# Side-chain edits in a minibinder against a YdhG-like protein

The target is a YdhG-like domain-containing protein from Micrococcales, possibly a single domain of it: MTSTVDLYLDNLPDPWSRHTAEAVIIMIRESGALGEFIKWGSPYFSVNGRAVVKIHAAHDWIDVFFYRGSELRDPNELLGSEGKSSMRRVQIFRDQSVPDGVQDLIHQAIVHAERSGHSRDHE

The starting binder is a helical miniprotein of 73 residues: MSEEEFDREYDYYYRLVRRFFREYGLGYSEHDVYLLLLYILYAGDYKPRRSIREKIREFLGERLFEAFKRYIQ

Predicted starting complex, target first:
Amino acid sequence: MTSTVDLYLDNLPDPWSRHTAEAVIIMIRESGALGEFIKWGSPYFSVNGRAVVKIHAAHDWIDVFFYRGSELRDPNELLGSEGKSSMRRVQIFRDQSVPDGVQDLIHQAIVHAERSGHSRDHE
Amino acid sequence: MSEEEFDREYDYYYRLVRRFFREYGLGYSEHDVYLLLLYILYAGDYKPRRSIREKIREFLGERLFEAFKRYIQ
């Protein structure tokens, strides 16, 4: 079944942007069963109704936003160091591949969102 | 700030930016909206890269960029 996120990828005109965003989305899908949506014109991923990651693909770069980015271990310093919110982003610039460590950040973000869910509801 | 609070703020600015384009009679894409959102969201909390500011000036021109900066105050 073709998702709205798959349609987003198909409609990206630039091959580098499409390939790179697809690589990130594959990492997300491999890391857990997330809800996938298009919000504000871009892919948006959630676990149990909680926002985890969103992506914007531009011609010259990809932004990968982590809603709880300030809470993640980031030994490769891929995320920005400042902000008033917990939101942080990884930027992937044209002609780069997805940096080492992005998959680990995605895994951590999913685990944090699952732990923050209302576990009482499972009792 | 919760994810829900962030999303409400993002949605507010998303609509504000689209309103700006419509009020000034501008054609725009979702990417154009995103560029102006980056300027808003990262100017106060997380500074945008210099090239993003330069791309906005190139896209809008100086006069409309100054108008946009005042529009979001």
């Amino acid at each position: 079944m073709t998702s709205t996120v798959d349609l987003y990828l198909d409609n990206l005109p630039d091959p580098w942007s499409r390939h790179t965003a697809e690589a990130v989305i594959i990492m997300i899908r491999e890391s857990g069963a997330l809800g996938e949506f298009i919000k504000w014109g871009s892919p948006y991923f959630s676990v149990n109704g909680r926002a985890v990651v969103k992506i914007h693909a531009a011609h010259d770069w990809i932004d990968v936003f982590f809603y709880r980015g300030s809470e993640l271990r980031d030994p490769n310093e891929l995320l920005g160091s400042e902000g008033k919110s917990s939101m942080r982003r990884v930027q992937i610039f044209r002609d780069q591949s997805v940096p080492d460590g992005v998959q680990d950040l995605i895994h951590q973000a999913i685990v944090h969102a699952e732990r923050s869910g209302h576990s009482r509801d499972h009792e | 700030m919760s994810e829900e609070e962030f999303d409400r703020e993002y949605d507010y600015y998303y609509r504000l930016v689209r309103r700006f384009f419509r009020e000034y009679g501008l054609g725009y894409s979702e990417h154009d909206v995103y560029l102006l959102l980056l300027y808003i969201l990262y100017a106060g909390d997380y500074k945008p890269r210099r090239s993003i500011r330069e791309k906005i000036r190139e896209f809008l021109g100086e006069r409309l960029f100054e108008a946009f900066k005042r529009y979001i105050q």

The site centres on target strands carrying K54, H56, W61, D63, F65 and R89, bordered by target loops bearing W40, H59, Y67 and K84 to M87. The binder's first helix lies against target W40 and Y67, and its second against target H56 and W61. All structures and binding outcomes here are computed, not measured.

Each design is made from, and compared with, the working design, the best found up to that point. Edits are carried forward only where stated. Residues belong to the binder unless marked as the target's.

## 1. Y34E+D45Y

The Y34E+D45Y variant's predicted engagement with the target fades sharply. In the starting design, Y34 on helix 2 rests against target H56 and F65 and hydrogen-bonds to target D63, while loop residue D45 touches target K84. The variant cannot be placed reliably. Glutamate removes the ring and brings a negative charge near target D63, a plausible cause, though D45Y may contribute.

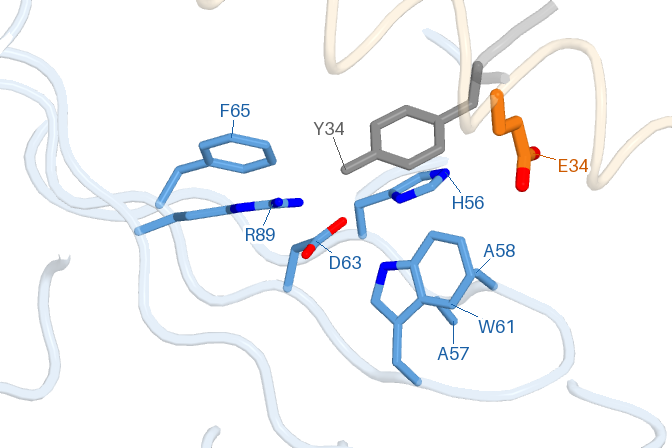
Y34E near target H56, D63 and F65, with the old side chain gray, the new one orange and target residues blue. Here and below, any dashes link polar atoms that lie close in one sampled model; the discussion ignores those that don't recur across predictions.

## 2. Y34R+Y46F

With Y34R+Y46F, predicted binding gets much worse, and the binder's position is uncertain. Arginine could in principle pair with target D63, but its flexible chain may be a poor substitute for a flat ring. Y46, a loop residue lying against target E82, loses its hydroxyl at the same time.

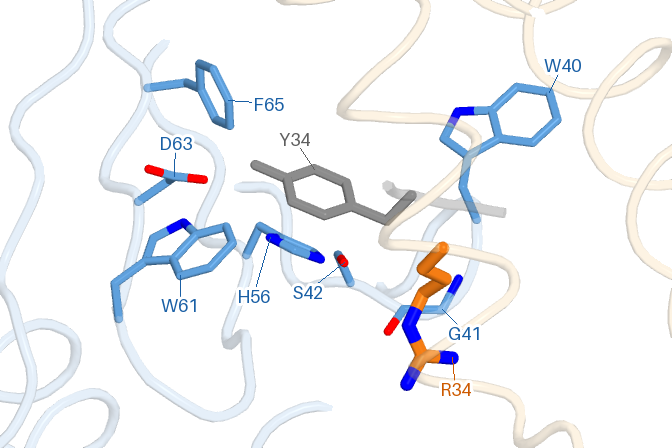
Y34R near target H56, D63 and F65.

## 3. E3D+H31F

The E3D+H31F variant is predicted to bind far more tightly than the working design, in a shifted pose. On helix 1, E3 forms salt bridges with target R50 and R68. The shorter D3 instead hydrogen-bonds to target S85 and to the backbone of target R68, S86 and M87.

On helix 2, H31 hydrogen-bonds to target H56 and touches target A58 and W61, whereas F31 settles among target L12, P13, A57, A58 and H59, a largely nonpolar patch that should suit a phenyl ring. Elsewhere, M1 gains a backbone hydrogen bond with target K84, and D7 a salt bridge with target K54. The edits' separate shares are unknown, and both enter the working design.

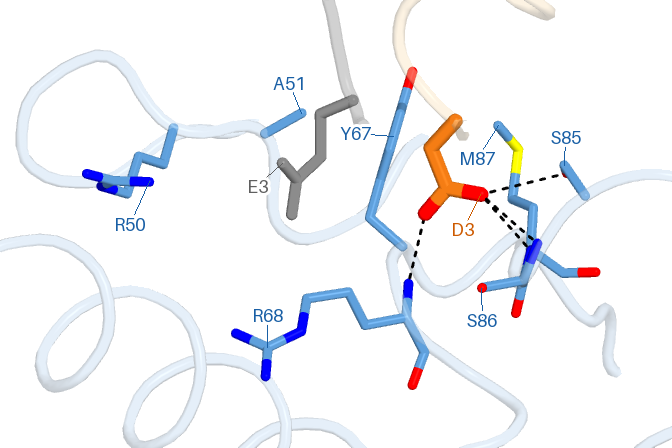
E3D near target R50, R68, S85, S86 and M87.

## 4. L41F+K55L

If L41F+K55L is introduced, binding is expected to improve. Position 41 on helix 2 has no lasting target contact before or after. On helix 3, L55 gives up the salt bridge between K55 and target D60 but stays against target W61, whose indole may favor a nonpolar neighbor. Y46 also gains hydrogen bonds to target W61 and Q91, so the benefit could be indirect. Both edits are carried forward.

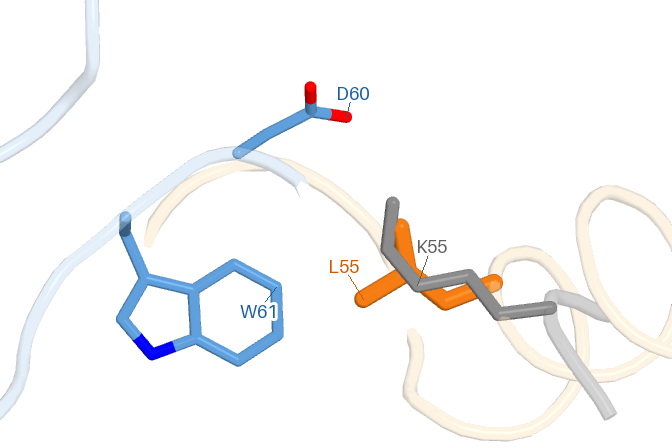
K55L beside target D60 and W61.

## 5. D11Y+F31L

Of note, D11Y+F31L severely impairs predicted binding, leaving no dependable pose. D11 on helix 1 touches and hydrogen-bonds to target W40, an arrangement a bulky tyrosine may disrupt. Leucine at 31 remains hydrophobic but may cover less of the patch by target L12 and P13.

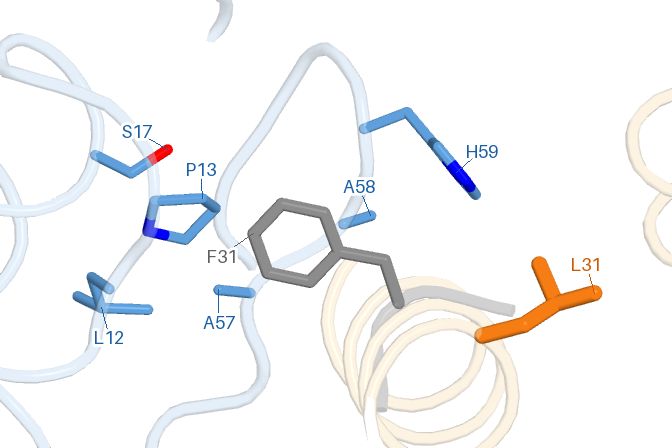
F31L, with the variant laid onto the earlier pose, near target L12, P13 and A57 to H59.

## 6. L35I+L64D

Engagement of the target by L35I+L64D likely drops steeply, and no convincing complex emerges. L35 on helix 2 only grazes target H59 and W61, and L64 on helix 4 makes no persistent contact, so the contacts do not explain the result. A charge replacing leucine, or a β-branched side chain in a helix, might unsettle the binder's own fold.

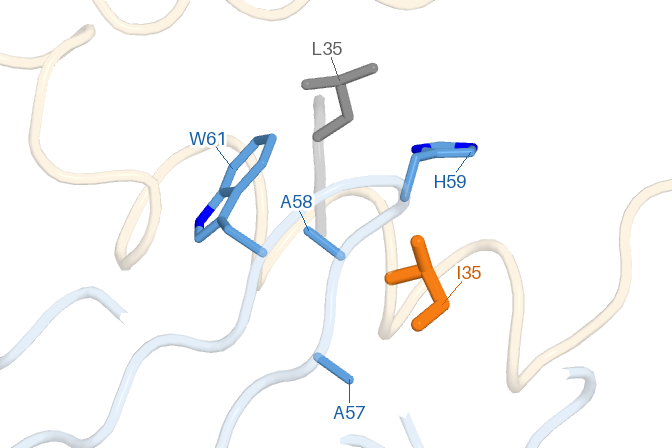
L35I, with the variant laid onto the earlier pose, near target H59 and W61.

## 7. D32F+Y34F

For D32F+Y34F, modelled binding gets far worse, with no trustworthy placement. In the working design, D32 on helix 2 hydrogen-bonds to target H59, and Y34 lies against target H56, A58 and D63, hydrogen-bonding to the last. Phenylalanine can make neither bond. A ring alone may be insufficient at 34, though D32F could also account for the loss.

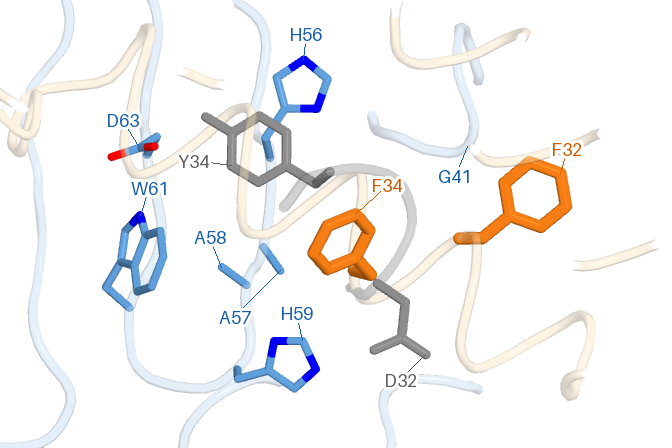
Y34F and D32F, with the variant laid onto the earlier pose, near target H56, H59 and D63.

## 8. F6H+F31Y

The F6H+F31Y variant is predicted to bind about as tightly as the working design. On helix 1, F6 touches target S85 and M87, and H6 keeps only the latter. Y31 retains the contacts of F31 and adds a hydrogen bond to target S17, while M1 loses its hold on target K84. The patch seems to accept either ring, although gains and losses may be cancelling.

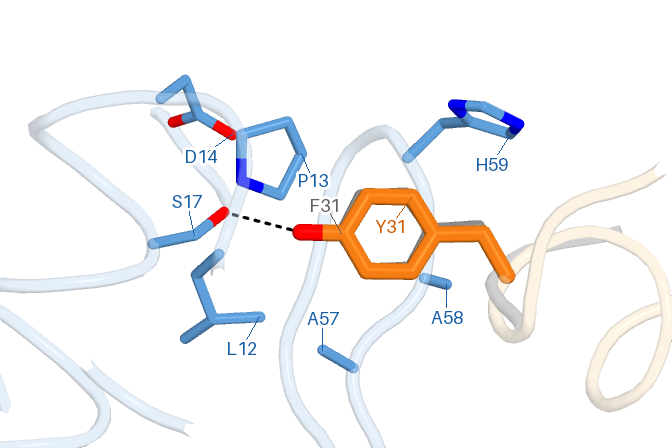
F31Y among target L12, P13, S17 and A57 to H59.

## 9. Y10Q+F59N

Introducing Y10Q+F59N is expected to weaken binding greatly, and the pose shifts. Y10 on helix 1 spans target W40 and H56. Q10 keeps the first, leaves the second, and hydrogen-bonds to target K54 and Y67. On helix 3, F59 rests against target H59, a contact N59 lacks. The new polar bonds apparently do not make up for the lost aromatic packing.

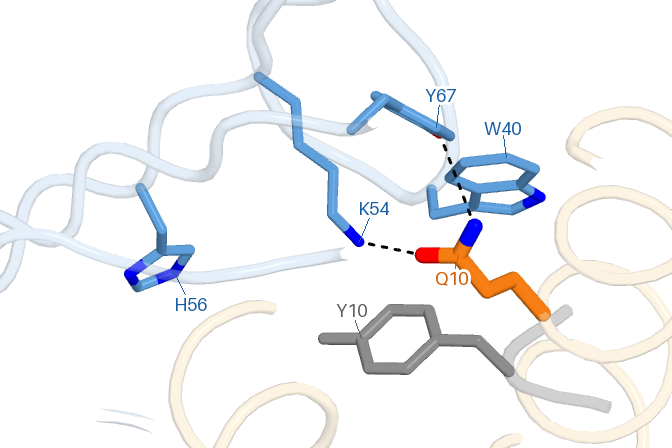
Y10Q near target W40, K54, H56 and Y67.

## 10. M1I+F59E

M1I+F59E impairs predicted binding. At the N terminus, I1 keeps both the packing and the backbone hydrogen bond that M1 makes with target K84. E59, however, loses contact with target H59, and so does the hydrogen-bonding D32. This points tentatively to position 59, where phenylalanine may help hold the target loop against the binder.

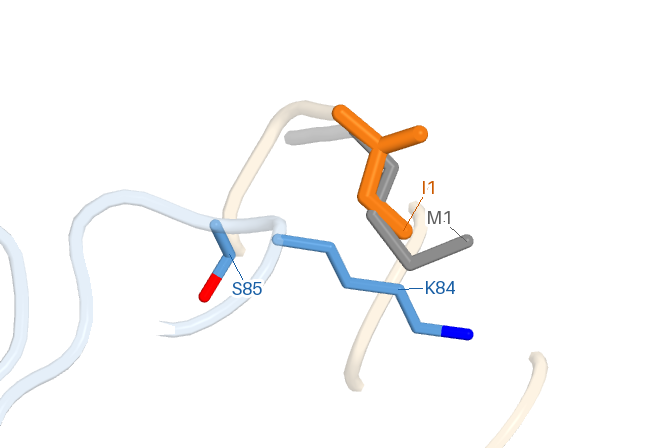
M1I beside target K84 and S85.

## 11. L38F+R49S

The L38F+R49S variant's engagement with the target likely remains steady. L38 on helix 2 touches target W61, and the larger F38 also reaches target R89. In the following loop, S49 gives up the packing of R49 on target F93 and its salt bridge with target D95. D45 gains a salt bridge with target R89, while Y46 loses its hydrogen bonds to target W61 and Q91. These changes may offset one another.

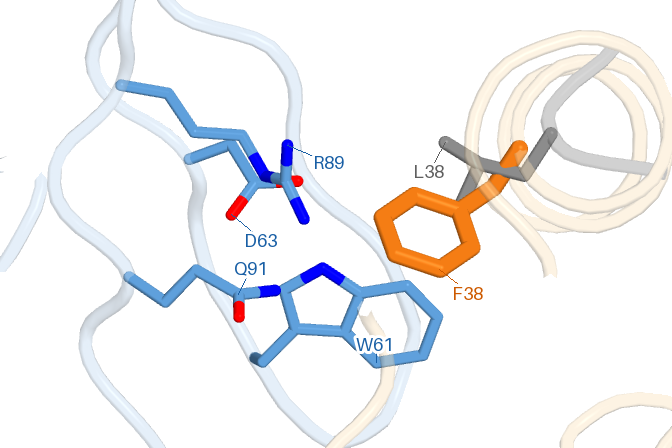
L38F near target W61, D63, R89 and Q91.

## 12. D7L+Y14F

With D7L+Y14F, predicted binding falls sharply, and the complex has no reliable geometry. Both edits strip polar groups from helix 1. D7 sits against target W40 and Y67, hydrogen-bonds to that tyrosine and pairs with target K54. Y14 touches target W40 and hydrogen-bonds to the backbone of target G41. Neither replacement can form these polar bonds, suggesting that this face needs more than hydrophobic cover.

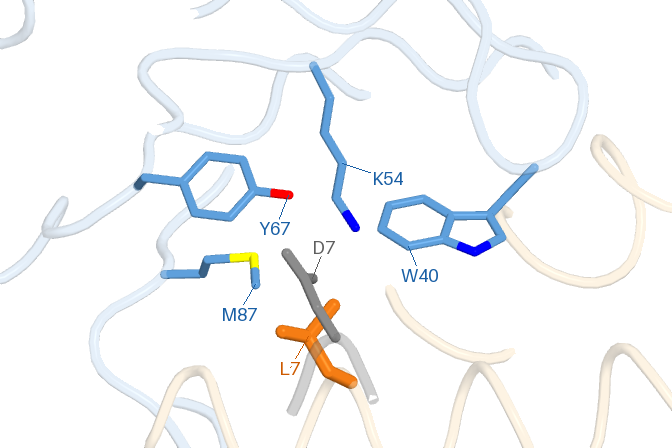
D7L, with the variant laid onto the earlier pose, near target W40, K54 and Y67.

## 13. Y14G+Y34H

The Y14G+Y34H variant may well bind far less tightly than the working design, and its pose is unresolved. Glycine removes the ring lying against target W40 and tends to destabilize helices. Histidine at 34 is aromatic and polar, but may be too short to reproduce tyrosine's bond to target D63.

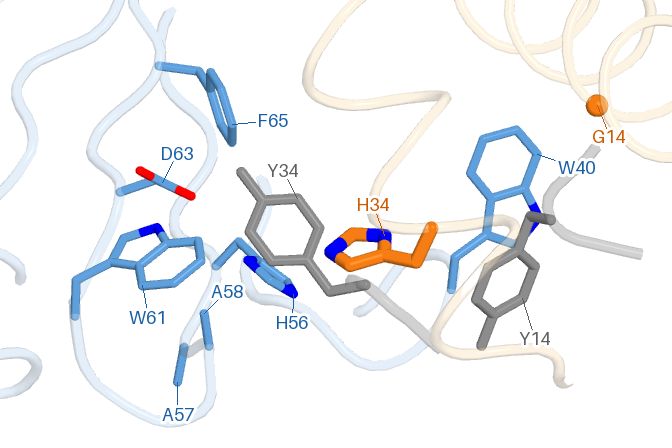
Y34H and Y14G near target W40, H56 and D63.

## 14. Y34Q+R49T

If Y34Q+R49T is introduced, binding is expected to weaken markedly. Q34 stays against target H56 and hydrogen-bonds to it, to target S42 and to the backbone of target W40, but leaves target A58 and D63. T49 loses target F93 and D95. Since design 11 loses those same contacts at little net cost, position 34 is the likelier cause.

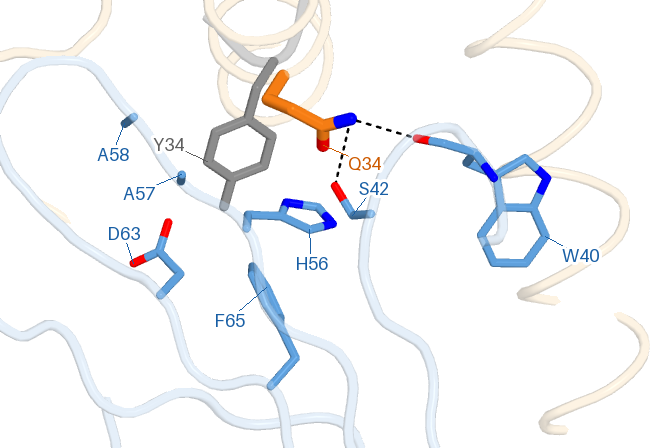
Y34Q near target W40, S42, H56 and D63.

## 15. Y42L+F59Q

Notably, Y42L+F59Q reduces predicted binding. Y42 on helix 2 only brushes target F65 and R89, and L42 rests against the latter. Q59 has no lasting contact with target H59, and M1 and D3 lose hydrogen bonds to the target. As with asparagine and glutamate, a polar residue at 59 accompanies a loss, suggesting that the ring matters.

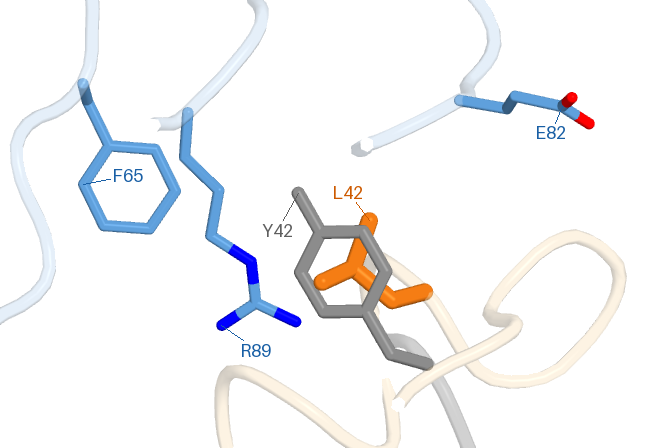
Y42L near target F65, E82 and R89.

## 16. E4K+E9D

The E4K+E9D variant's modelled engagement with the target fades substantially, and the pose moves. Both positions lie on helix 1, where residue 4 has no stable target contact in either form. E9 forms a salt bridge with target K84 that the shorter D9 lacks, and M1 lets go of the same lysine. Reach may matter at 9, although K4 also adds positive charge facing a basic region of the target.

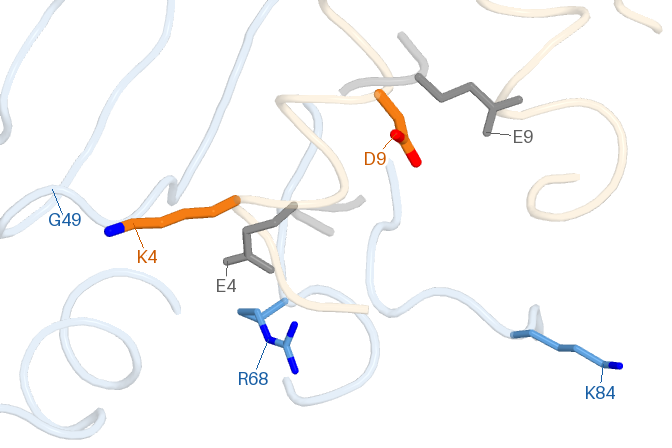
E4K and E9D near target G49, R68 and K84.

## 17. F31L+Y34V

For F31L+Y34V, predicted binding gets much worse. L31 keeps target A57, A58 and H59 but no longer reaches target L12 and P13. V34 keeps target H56 and A58 but loses target D63 and the hydrogen bond to it. Smaller aliphatic side chains thus seem to underfill the surface beneath helix 2.

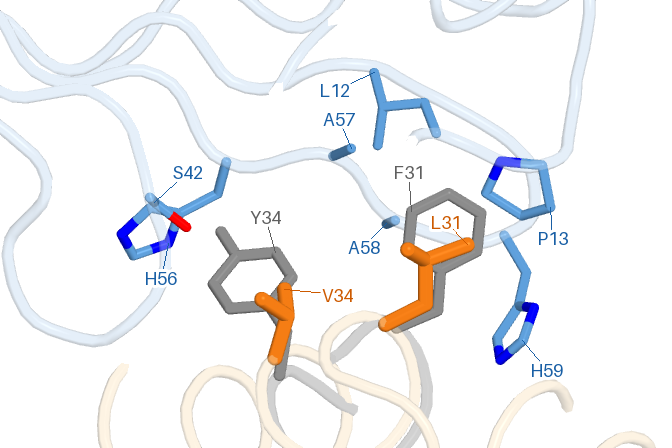
F31L and Y34V near target L12, P13 and H56 to H59.

## 18. S2A+Y10F

The S2A+Y10F variant is predicted to bind less tightly than the working design. Position 2, at the N terminus, skims target S85 in both forms, and F10 keeps the packing of Y10 on target W40 and H56. Each edit removes a hydroxyl, but their own contacts do not explain the decline. Nearby, M1 detaches from target K84 and D3 loses its bond to the backbone of target R68.

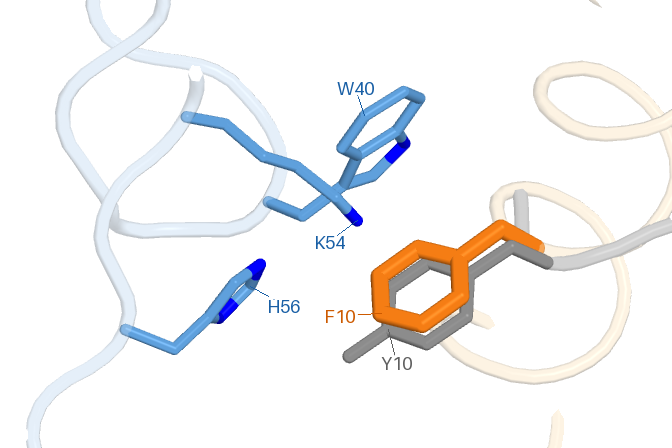
Y10F near target W40, K54 and H56.

## 19. E9Q+R49V

Introducing E9Q+R49V is expected to weaken binding greatly, with a shift in pose. Neutral Q9 loses the salt bridge to target K84, and V49 leaves target F93 and D95. Along helix 1, D7 also parts from target K54, Y10 from target H56, and Y14 from target G41. Together with design 16, this suggests that position 9 needs both the charge and the length of glutamate, though neither design isolates it.

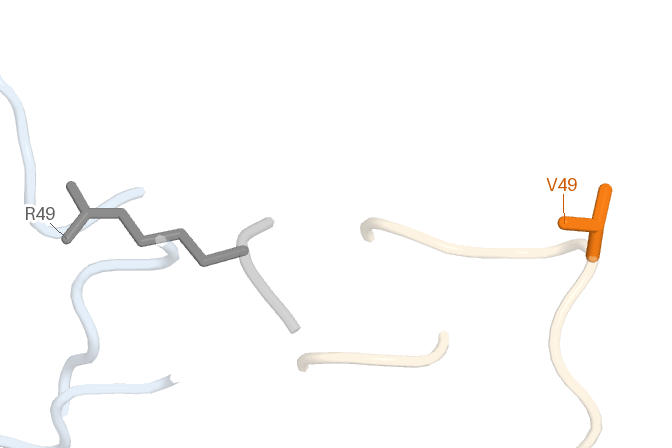
R49V, with the old binder laid onto the new pose and no target residue close enough to be drawn.

## The final design

The best design overall is design 4, which carries E3D+H31F+L41F+K55L. It has a confidently modelled interface and is predicted to bind far better than the starting design.

Final sequence: MSDEEFDREYDYYYRLVRRFFREYGLGYSEFDVYLLLLYIFYAGDYKPRRSIRELIREFLGERLFEAFKRYIQ

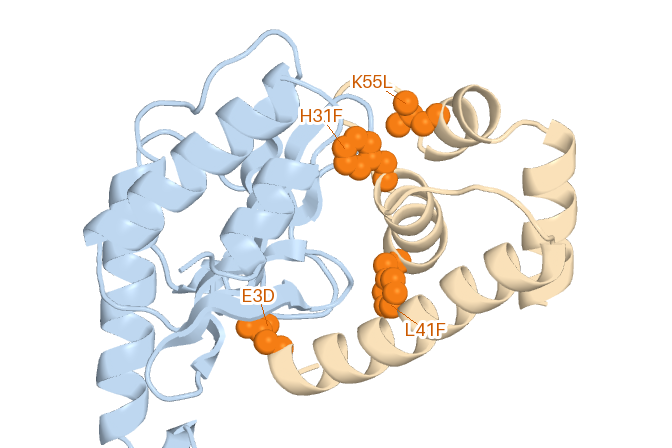
The whole final complex, with the target pale blue, the binder pale orange and side chains that differ from the start shown as orange spheres.

## What the predictions favor

Because every edit is tested with a partner, preferences at single positions are inferences. On helix 2, the predictions favor a large aromatic, phenylalanine or tyrosine, at 31 against target L12, P13 and A57 to H59. They favor tyrosine at 34, combining a ring on target H56 with a hydroxyl for target D63. Every design that replaces this tyrosine fares far worse.

On helix 1, they favor a short acid at 3 for the backbone around target S86, aspartate at 7 for target K54 and Y67, and glutamate at 9 for target K84. Y10, D11 and Y14 surround target W40 and are best retained. On helix 3, they favor phenylalanine at 59 against target H59, and leucine suits position 55 beside target W61.

Positions 6, 38 and 49 show some latitude, without net gain. The changes to avoid are shrinking the rings at 31 and 34, making 59 polar, shortening or neutralizing E9, and trading the hydrogen-bonding groups of helix 1 for plain hydrophobic bulk.